Side-chain substitutions in a minibinder against a bacterial peptidoglycan recognition protein

The starting design is a 66-residue minibinder with three helices. Its second and third helices lie against a helical stretch of the target, a bacterial member of the peptidoglycan recognition protein family, while its first segment runs alongside the target backbone.

Target sequence: MSKVNYTYRKDHIPRTTANNRRPGLPLAATTITIHNTANPSSTAANERAWLTNPTNSRQASYHIVVGSKEAVEVLPLNEVAWHAGDGSGPTSGNRTSIGIEICDRDKTLGEYAQTLSNAVDLVARLLHEGGGGVGRRRRHDDWSGKKCA

Starting binder: ELRIVLHDREPDKAYEGPLTAEEQRARRELEAALERARRYTDNPEIFDFVRQLYDIAKRRIRLLAR

Backbone model:
């Protein structure tokens, strides 16, 4: 597998985050749902910061946001996120899937192309790792070309 | 299973005018990135995802460059 040009980092929001954005409910995902942010200028870091910004009154969250330089895991992949807009029923997308947000436009057309390439690589890795176990790392030369455990 | 829910903010007719040099470069970079991702084609969901992203990105590149 060729090296990729982005980093994957975990920066989980606190359980105390307002508006129940991290409910702490267990998730055994069988599906990955891909969204875009619909925000024309935000980076992945901007999106992560917004989740804990005290002026944010929205009850929406997700698991991973992907931009041109990095993918940020903002919730554990075994916890529910409110990304599908379909409530909390046991068959809802919120209760059955990992939500990934793709930044719509970082800053330039070149950055947007890089963001899309990163998203394809991330999704391919998650699907290859078996859907429901997507948070595990099984290869030592995966993300960003670094060896890891 | 992969579920794709991408919001296309501008579903209008595609702009058909000539591409600027920056638009051409961005398109080439996107195409190269998607070609690299094709090595995951053993998973048909990835191939379908790549195709859908490419269709949306072509329209967005033209809209964003204008």
């Amino acid at each position: 597998m060729s090296k990729v040009n982005y980093t994957y980092r975990k920066d989980h929001i606190p359980r105390t985050t307002a508006n129940n954005r991290r409910p702490g409910l267990p998730l055994a995902a069988t599906t990955i749902t891909i969204h875009n942010t619909a925000n024309p200028s935000s980076t992945a870091a901007n999106e992560r910061a917004w989740l804990t910004n005290p002026t944010n009154s929205r009850q929406a969250s997700y698991h991973i946001v992907v931009g041109s330089k990095e993918a940020v895991e903002v919730l554990p992949l075994n916890e529910v996120a409110w990304h599908a807009g379909d409530g909390s029923g046991p068959t809802s997308g919120n209760r059955t899937s990992i939500g990934i947000e793709i930044c719509d436009r970082d800053k330039t057309l070149g950055e947007y192309a890089q963001t899309l390439s990163n998203a394809v690589d991330l999704v391919a890795r998650l699907l290859h790792e078996g859907g429901g176990g997507v948070g595990r790392r099984r290869r030592h030369d995966d993300w960003s070309g670094k060896k890891c455990a | 299973e992969l579920r794709i829910v991408l919001h296309d903010r501008e579903p209008d007719k595609a702009y058909e005018g000539p591409l600027t040099a920056e638009e051409q470069r961005a398109r080439r970079e996107l195409e190269a990135a998607l070609e690299r991702a094709r090595r995951y084609t053993d998973n048909p969901e990835i191939f379908d995802f790549v195709r859908q992203l490419y269709d949306i990105a072509k329209r967005r590149i033209r809209l964003l460059a204008r």

All structures and binding effects here come from assessing computer-built interfaces, and none is measured. Binder L30, A33, F49 and L53 cover a largely nonpolar target surface that includes L116, V120 and V123, and binder R9 and R60 form salt bridges with target D104. Each mutant is compared with the reference, the best design so far.

The first mutant is I4→F/L30→M/I61→K. In the binder, I4 of helix 1 grazes target I34, L30 of helix 2 rests on target A113 and L116, and I61 of helix 3 meets target L109. Introducing these substitutions is predicted to lower binding, and no reliable pose emerges. A charged lysine may suit the leucine surface poorly, though any of the three could be responsible.

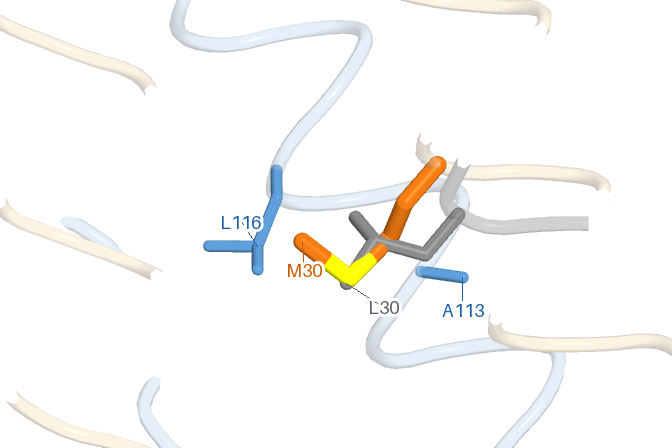
Binder L30→M near target A113 and L116, with the old side chain gray, the new one orange and target residues blue. In every panel, a dashed line is a polar contact in that particular model; the text goes by what most predictions agree on, which may be fewer bonds.

F49→L/L53→Y alters two helix 3 residues, the first touching target I34, V120 and V123, the second target L116. When the pair is modeled, the complex is destabilized and its arrangement is uncertain. Leucine may leave a gap, or tyrosine may crowd the nonpolar patch.

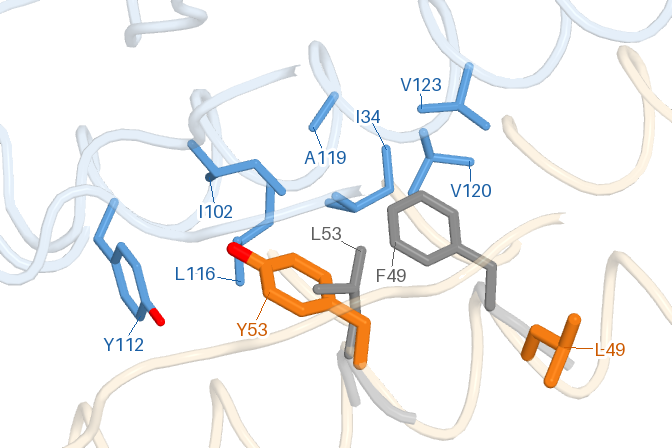
Binder F49→L/L53→Y among target residues including I34, L116, V120 and V123.

In E29→I/T41→I, the helix 2 glutamate only skims target G110 and A113, and the loop threonine has no lasting contact. Predicted binding improves greatly, and this mutant becomes the reference. The binder shifts, setting I29 against target A113 and Q114, with a backbone hydrogen bond to target S117, and I41 against target A124 and H128. Both isoleucines plausibly extend the buried nonpolar surface, although their contributions cannot be separated.

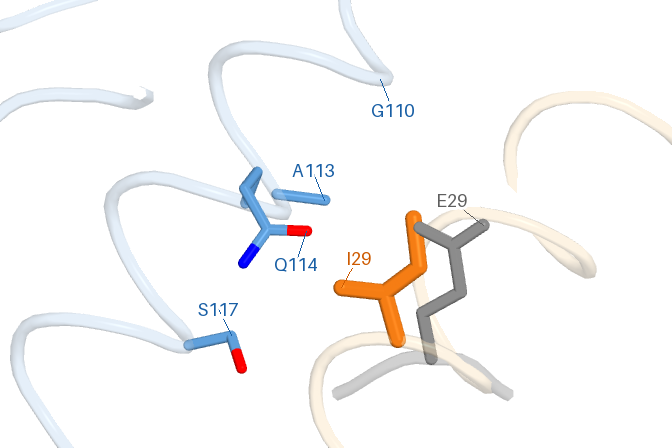
Binder E29→I beside target G110, A113, Q114 and S117.

Next comes V5→I/A26→S/Y40→A. V5 pairs its backbone with target I34 and touches target T33 and C148. On helix 2, A26 meets target L109, while Y40 lies on target M1 and H128 and hydrogen-bonds to the backbone of target R125. The result is much poorer predicted binding, with no dependable pose. Losing the tyrosine is a likely cause, since alanine supplies neither ring nor hydroxyl.

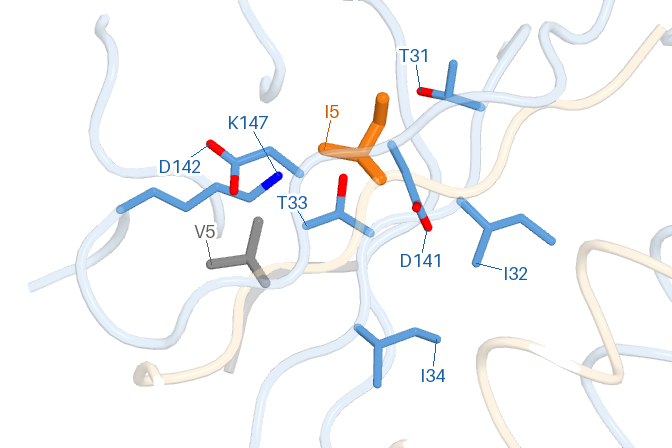
Binder V5→I near target T31, I32, T33 and I34.

A26→S/Y40→A/D48→A repeats the two helix 2 substitutions and adds one at a helix 3 aspartate with no regular target partner. Against the reference, it is predicted to be far worse, again without a trustworthy pose. V5→I is therefore unnecessary for such a loss, and suspicion falls on the shared pair.

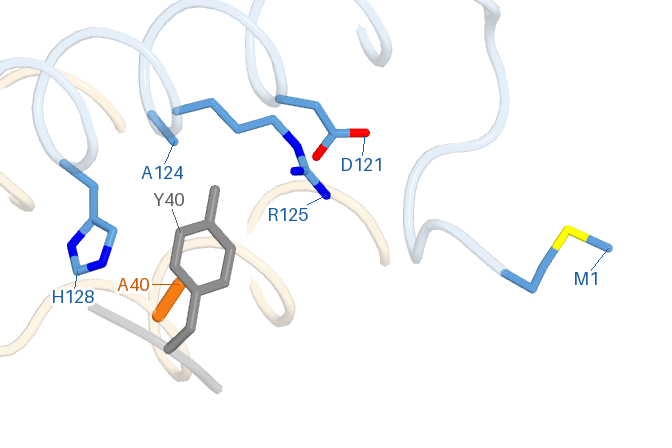
Binder Y40→A with target M1, D121, A124, R125 and H128.

R36→K/D48→A/R60→K combines that aspartate substitution with two at arginines. R36, on helix 2, touches target S2, hydrogen-bonds to target S117 and forms a salt bridge with target D121. R60, on helix 3, bonds with target D104 and Y112. These substitutions are expected to lower binding sharply, and the binder cannot be placed with confidence. Lysine keeps the charge but lacks the branched guanidinium group, which may matter where R36 joins S117 and D121.

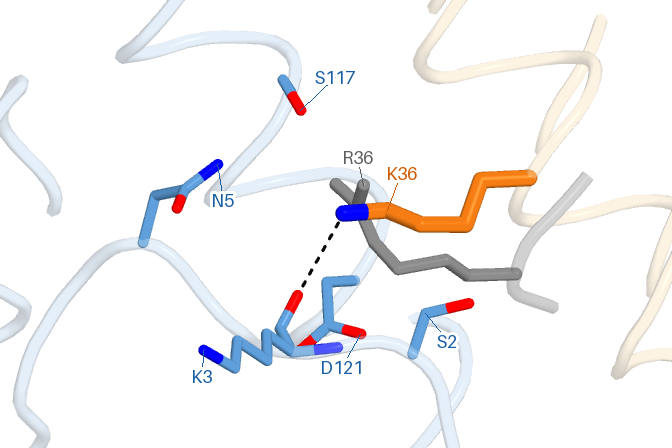
Binder R36→K near target S2, S117 and D121.

L34→Y/V50→E replaces a helix 2 leucine that brushes target V120 and a helix 3 valine resting on target A124. The modeled complex is strongly destabilized. In a shifted pose, Y34 finds no steady partner, E50 lies against target V120, and binder I29 loses target Q114 and S117. Placing a carboxylate against a nonpolar surface is probably costly.

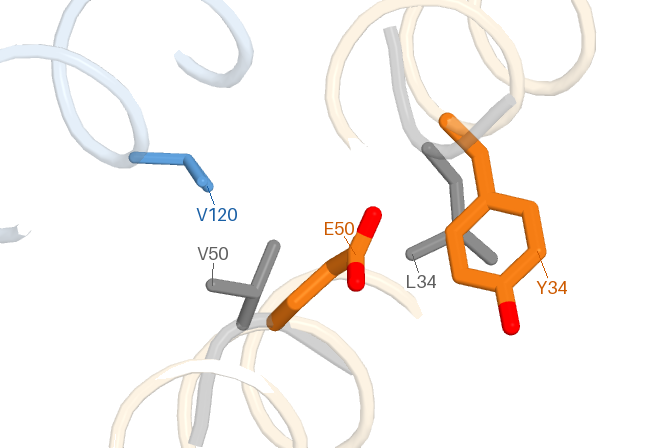
Binder L34→Y/V50→E with target V120.

In R39→D/E45→I/I61→F, R39 of helix 2 just reaches target S2, E45 of helix 3 makes no consistent contact, and I61 now sits among target L109, A113 and L116. Computed binding deteriorates greatly, leaving no clear pose. Phenylalanine may be too bulky for the isoleucine's niche, but the two charge changes could also contribute.

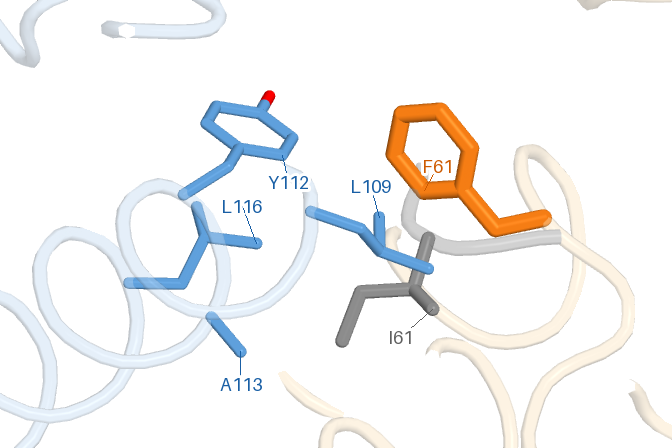
Binder I61→F among target L109, Y112, A113 and L116.

R9→K/A37→Q/Y40→D changes a loop arginine now without a steady partner, a helix 2 alanine at the edge of target A124, and the tyrosine by target R125 and H128. The prediction is much poorer binding. The binder moves, K9 meets target N36 and C148, and Q37 hydrogen-bonds to target D121, but D40 holds nothing steadily. The new contacts apparently cannot offset the lost ring and a loosened hold at binder I29 and L30.

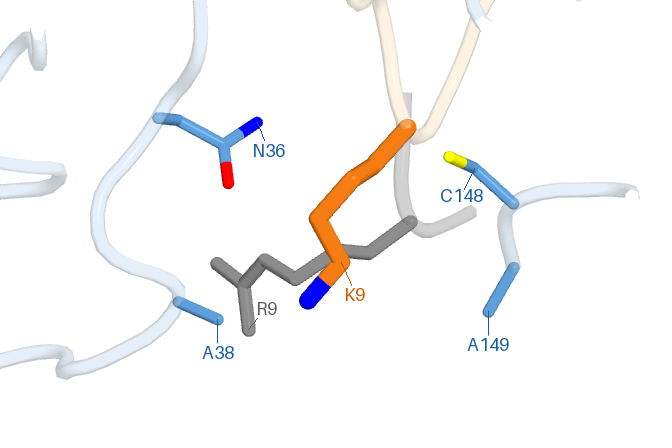
Binder R9→K near target N36, A38, C148 and A149.

R9→N/R36→A/L64→F involves the same loop position, the arginine joining target S117 and D121, and a helix 3 leucine on target Y112. It is predicted to bind far worse than the reference, with no convincing pose. Alanine cannot make the polar bonds of R36, a possible explanation consistent with the earlier lysine mutant.

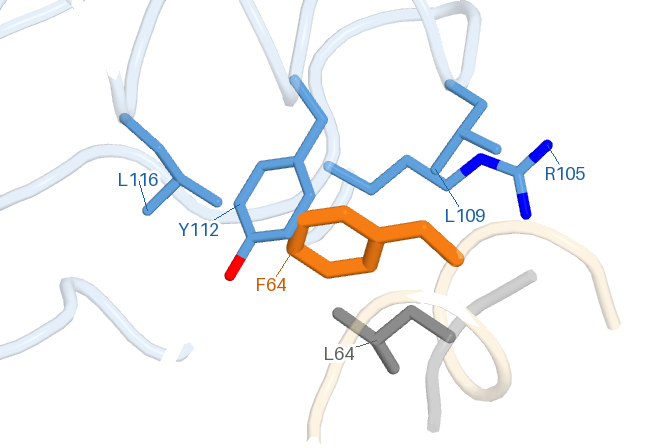
Binder L64→F with target R105, L109, Y112 and L116.

E1→M/I4→L/K13→D lies near the binder's N terminus. E1 pairs its backbone with target T30 and touches target T31, R137 and R138, I4 rests on target I34, and the loop residue K13 has no stable contact. Introducing the three is predicted to raise binding, making this the reference. The pose shifts, M1 only grazes target T30, L4 keeps target I34, and D13 remains unengaged. These contacts do not explain the gain.

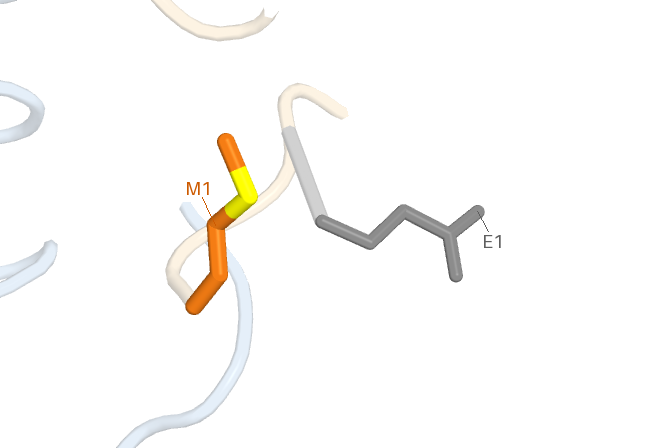
Binder E1→M, with no target residue close enough to be drawn.

L30→V/L53→N alters two central leucines, L30 on target L116 and L53 on target V120 and V123. When it is modeled, the complex is greatly destabilized. V30 touches target A113 and L116, while N53 hydrogen-bonds to target N36 and meets target Y112. The displaced binder loses the hydrogen bonds at I29 and Y40. A small amide is probably a poor replacement for leucine over the two valines.

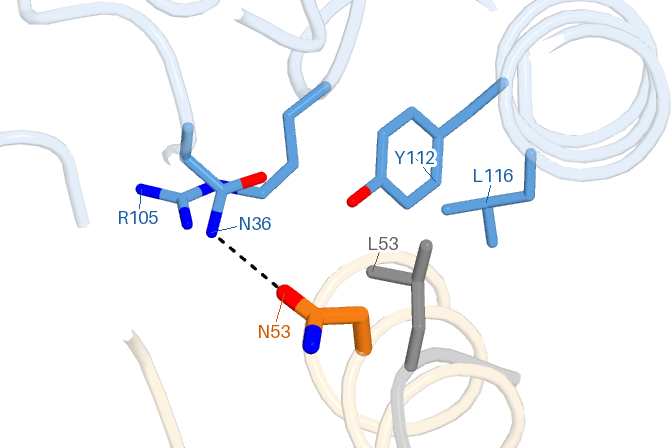
Binder L53→N with target N36, R105, Y112 and L116.

In L6→I/Y40→A/I61→V, L6 of helix 1 rests on target I34, Y40 engages target R125 and H128, and I61 spans target L109, A113 and L116. Predicted binding deteriorates markedly. In the altered pose, I6 and A40 only skim target I34 and H128 respectively, and V61 retains just target L109. Smaller side chains seem to loosen both ends of the helical site.

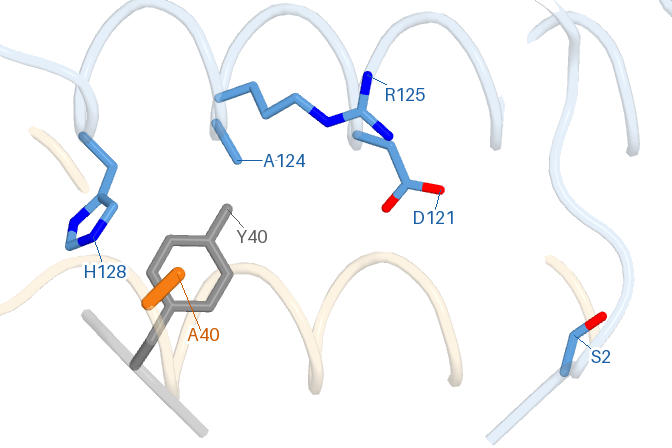
Binder Y40→A near target D121, A124, R125 and H128.

L6→K/A26→S/L64→A replaces residues touching target I34, target L109, and target R105 and Y112, respectively. The computed outcome is improved binding, and the mutant is carried forward as the reference. K6 has no steady contact, S26 still meets target L109, and A64 keeps target Y112. Binder R60 loses its polar bonds to target D104 and Y112, so the contacts offer no clear reason for the gain. Serine is evidently tolerated here, which points toward Y40→A in the earlier mutants containing both.

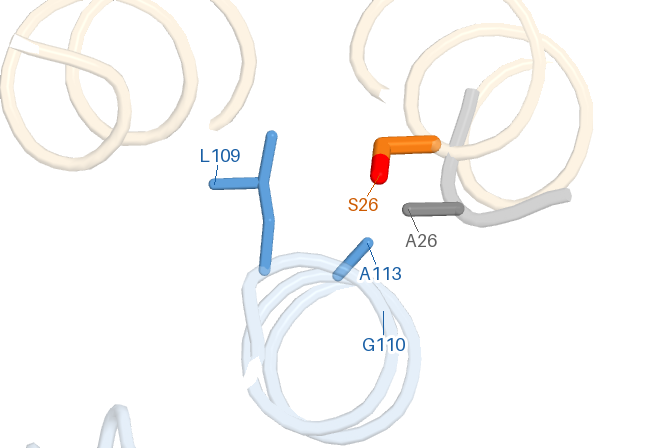
Binder A26→S beside target L109, G110 and A113.

In V5→I/E45→V/R60→L, V5 now lacks a lasting contact, E45 brushes target R136, and R60 lies on target Y112. Predicted binding is about equal to that of the reference, which is retained. I5 touches target T33, V45 is unengaged, and L60 covers target Y112 and L116, while binder L53 loses target W143. Position 60 appears not to need a charge in this setting.

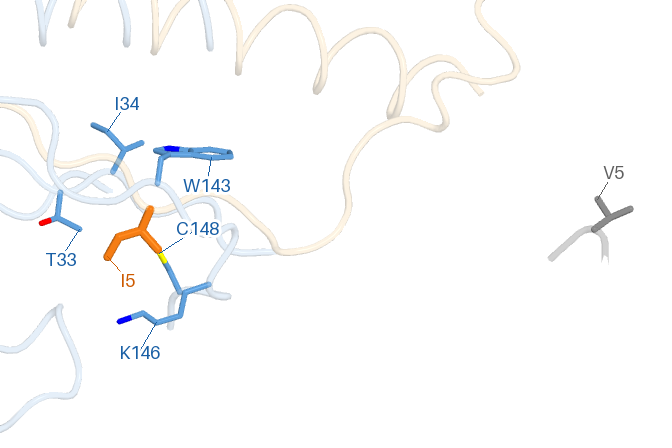
Binder V5→I near target T33, I34, W143, K146 and C148.

A33→F/I61→P changes a helix 2 alanine set against target S117 and V120, and the isoleucine among target L109, A113 and L116. Introducing the pair is expected to lower binding greatly, and no reliable pose results. Phenylalanine probably overfills a close approach between helices, and proline, lacking a backbone NH, may distort helix 3.

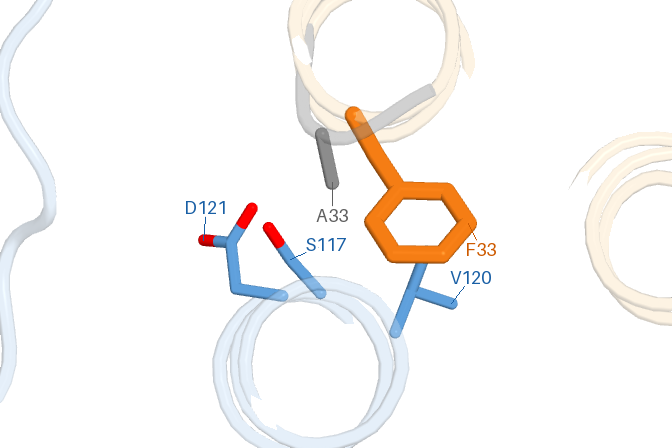
Binder A33→F with target S117, V120 and D121.

V5→I/Y40→A/I61→V takes in the unengaged valine, the tyrosine on target R125 and H128, and that same isoleucine. The modeled complex is strongly destabilized. I5 stays unengaged, A40 makes a backbone hydrogen bond with target H128, and V61 loses target L116. As the pose shifts, binder I29 and R36 both release target S117. Since V5→I appeared in a neutral mutant, the two truncations are the likelier causes.

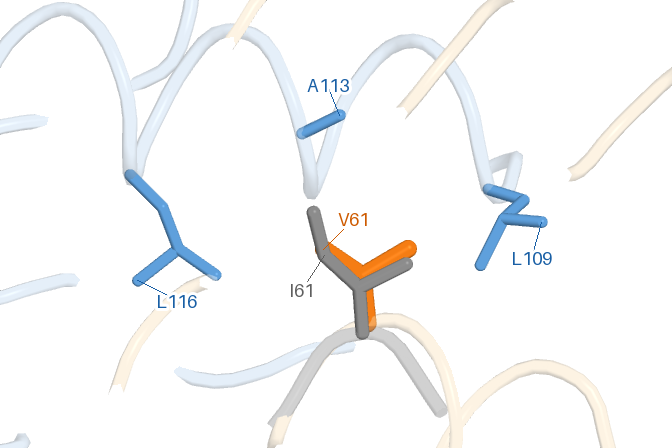
Binder I61→V with target L109, A113 and L116.

The best design overall carries E1→M/I4→L/L6→K/K13→D/A26→S/E29→I/T41→I/L64→A. It is predicted to bind far better than the start, through a confidently modeled interface.

Final binder: MLRLVKHDREPDDAYEGPLTAEEQRSRRILEAALERARRYIDNPEIFDFVRQLYDIAKRRIRLAAR

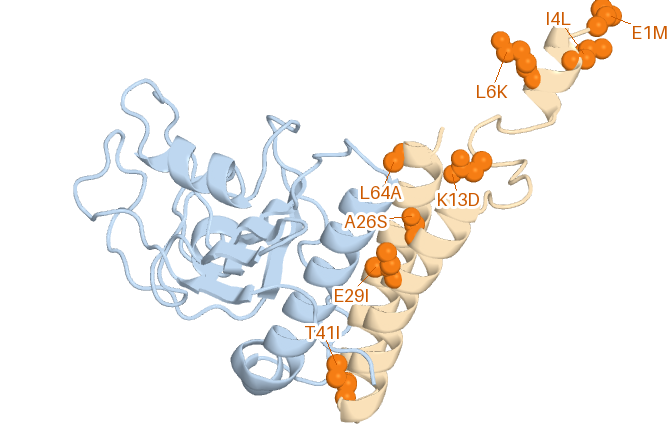
The final complex, with the target pale blue, the binder pale orange and side chains that differ from the start as orange spheres.

The predictions favor a binder whose second and third helices cover the target's helical face from L109 to H128, though every lesson rests on grouped substitutions. Medium-sized aliphatic side chains suit most of it: binder I61 on target L109, A113 and L116, L30 on target L116, L53 on target V120, V123 and W143, and V50 on target A124. The largest predicted gain comes with binder I29, at target A113 and Q114, together with I41, at target A124 and H128.

The favored designs also keep a small alanine at binder position 33, arginine at 36 for target S117 and D121, and tyrosine at 40 for target R125 and H128. Binder positions 26, 60 and 64 allow some variation, and helix 1 contributes little steady contact in the final model. The predictions argue against polar or charged groups at 50, 53 and 61, aromatic bulk at 33, 53 and 61, proline in helix 3, and shortening R36, Y40 or I61.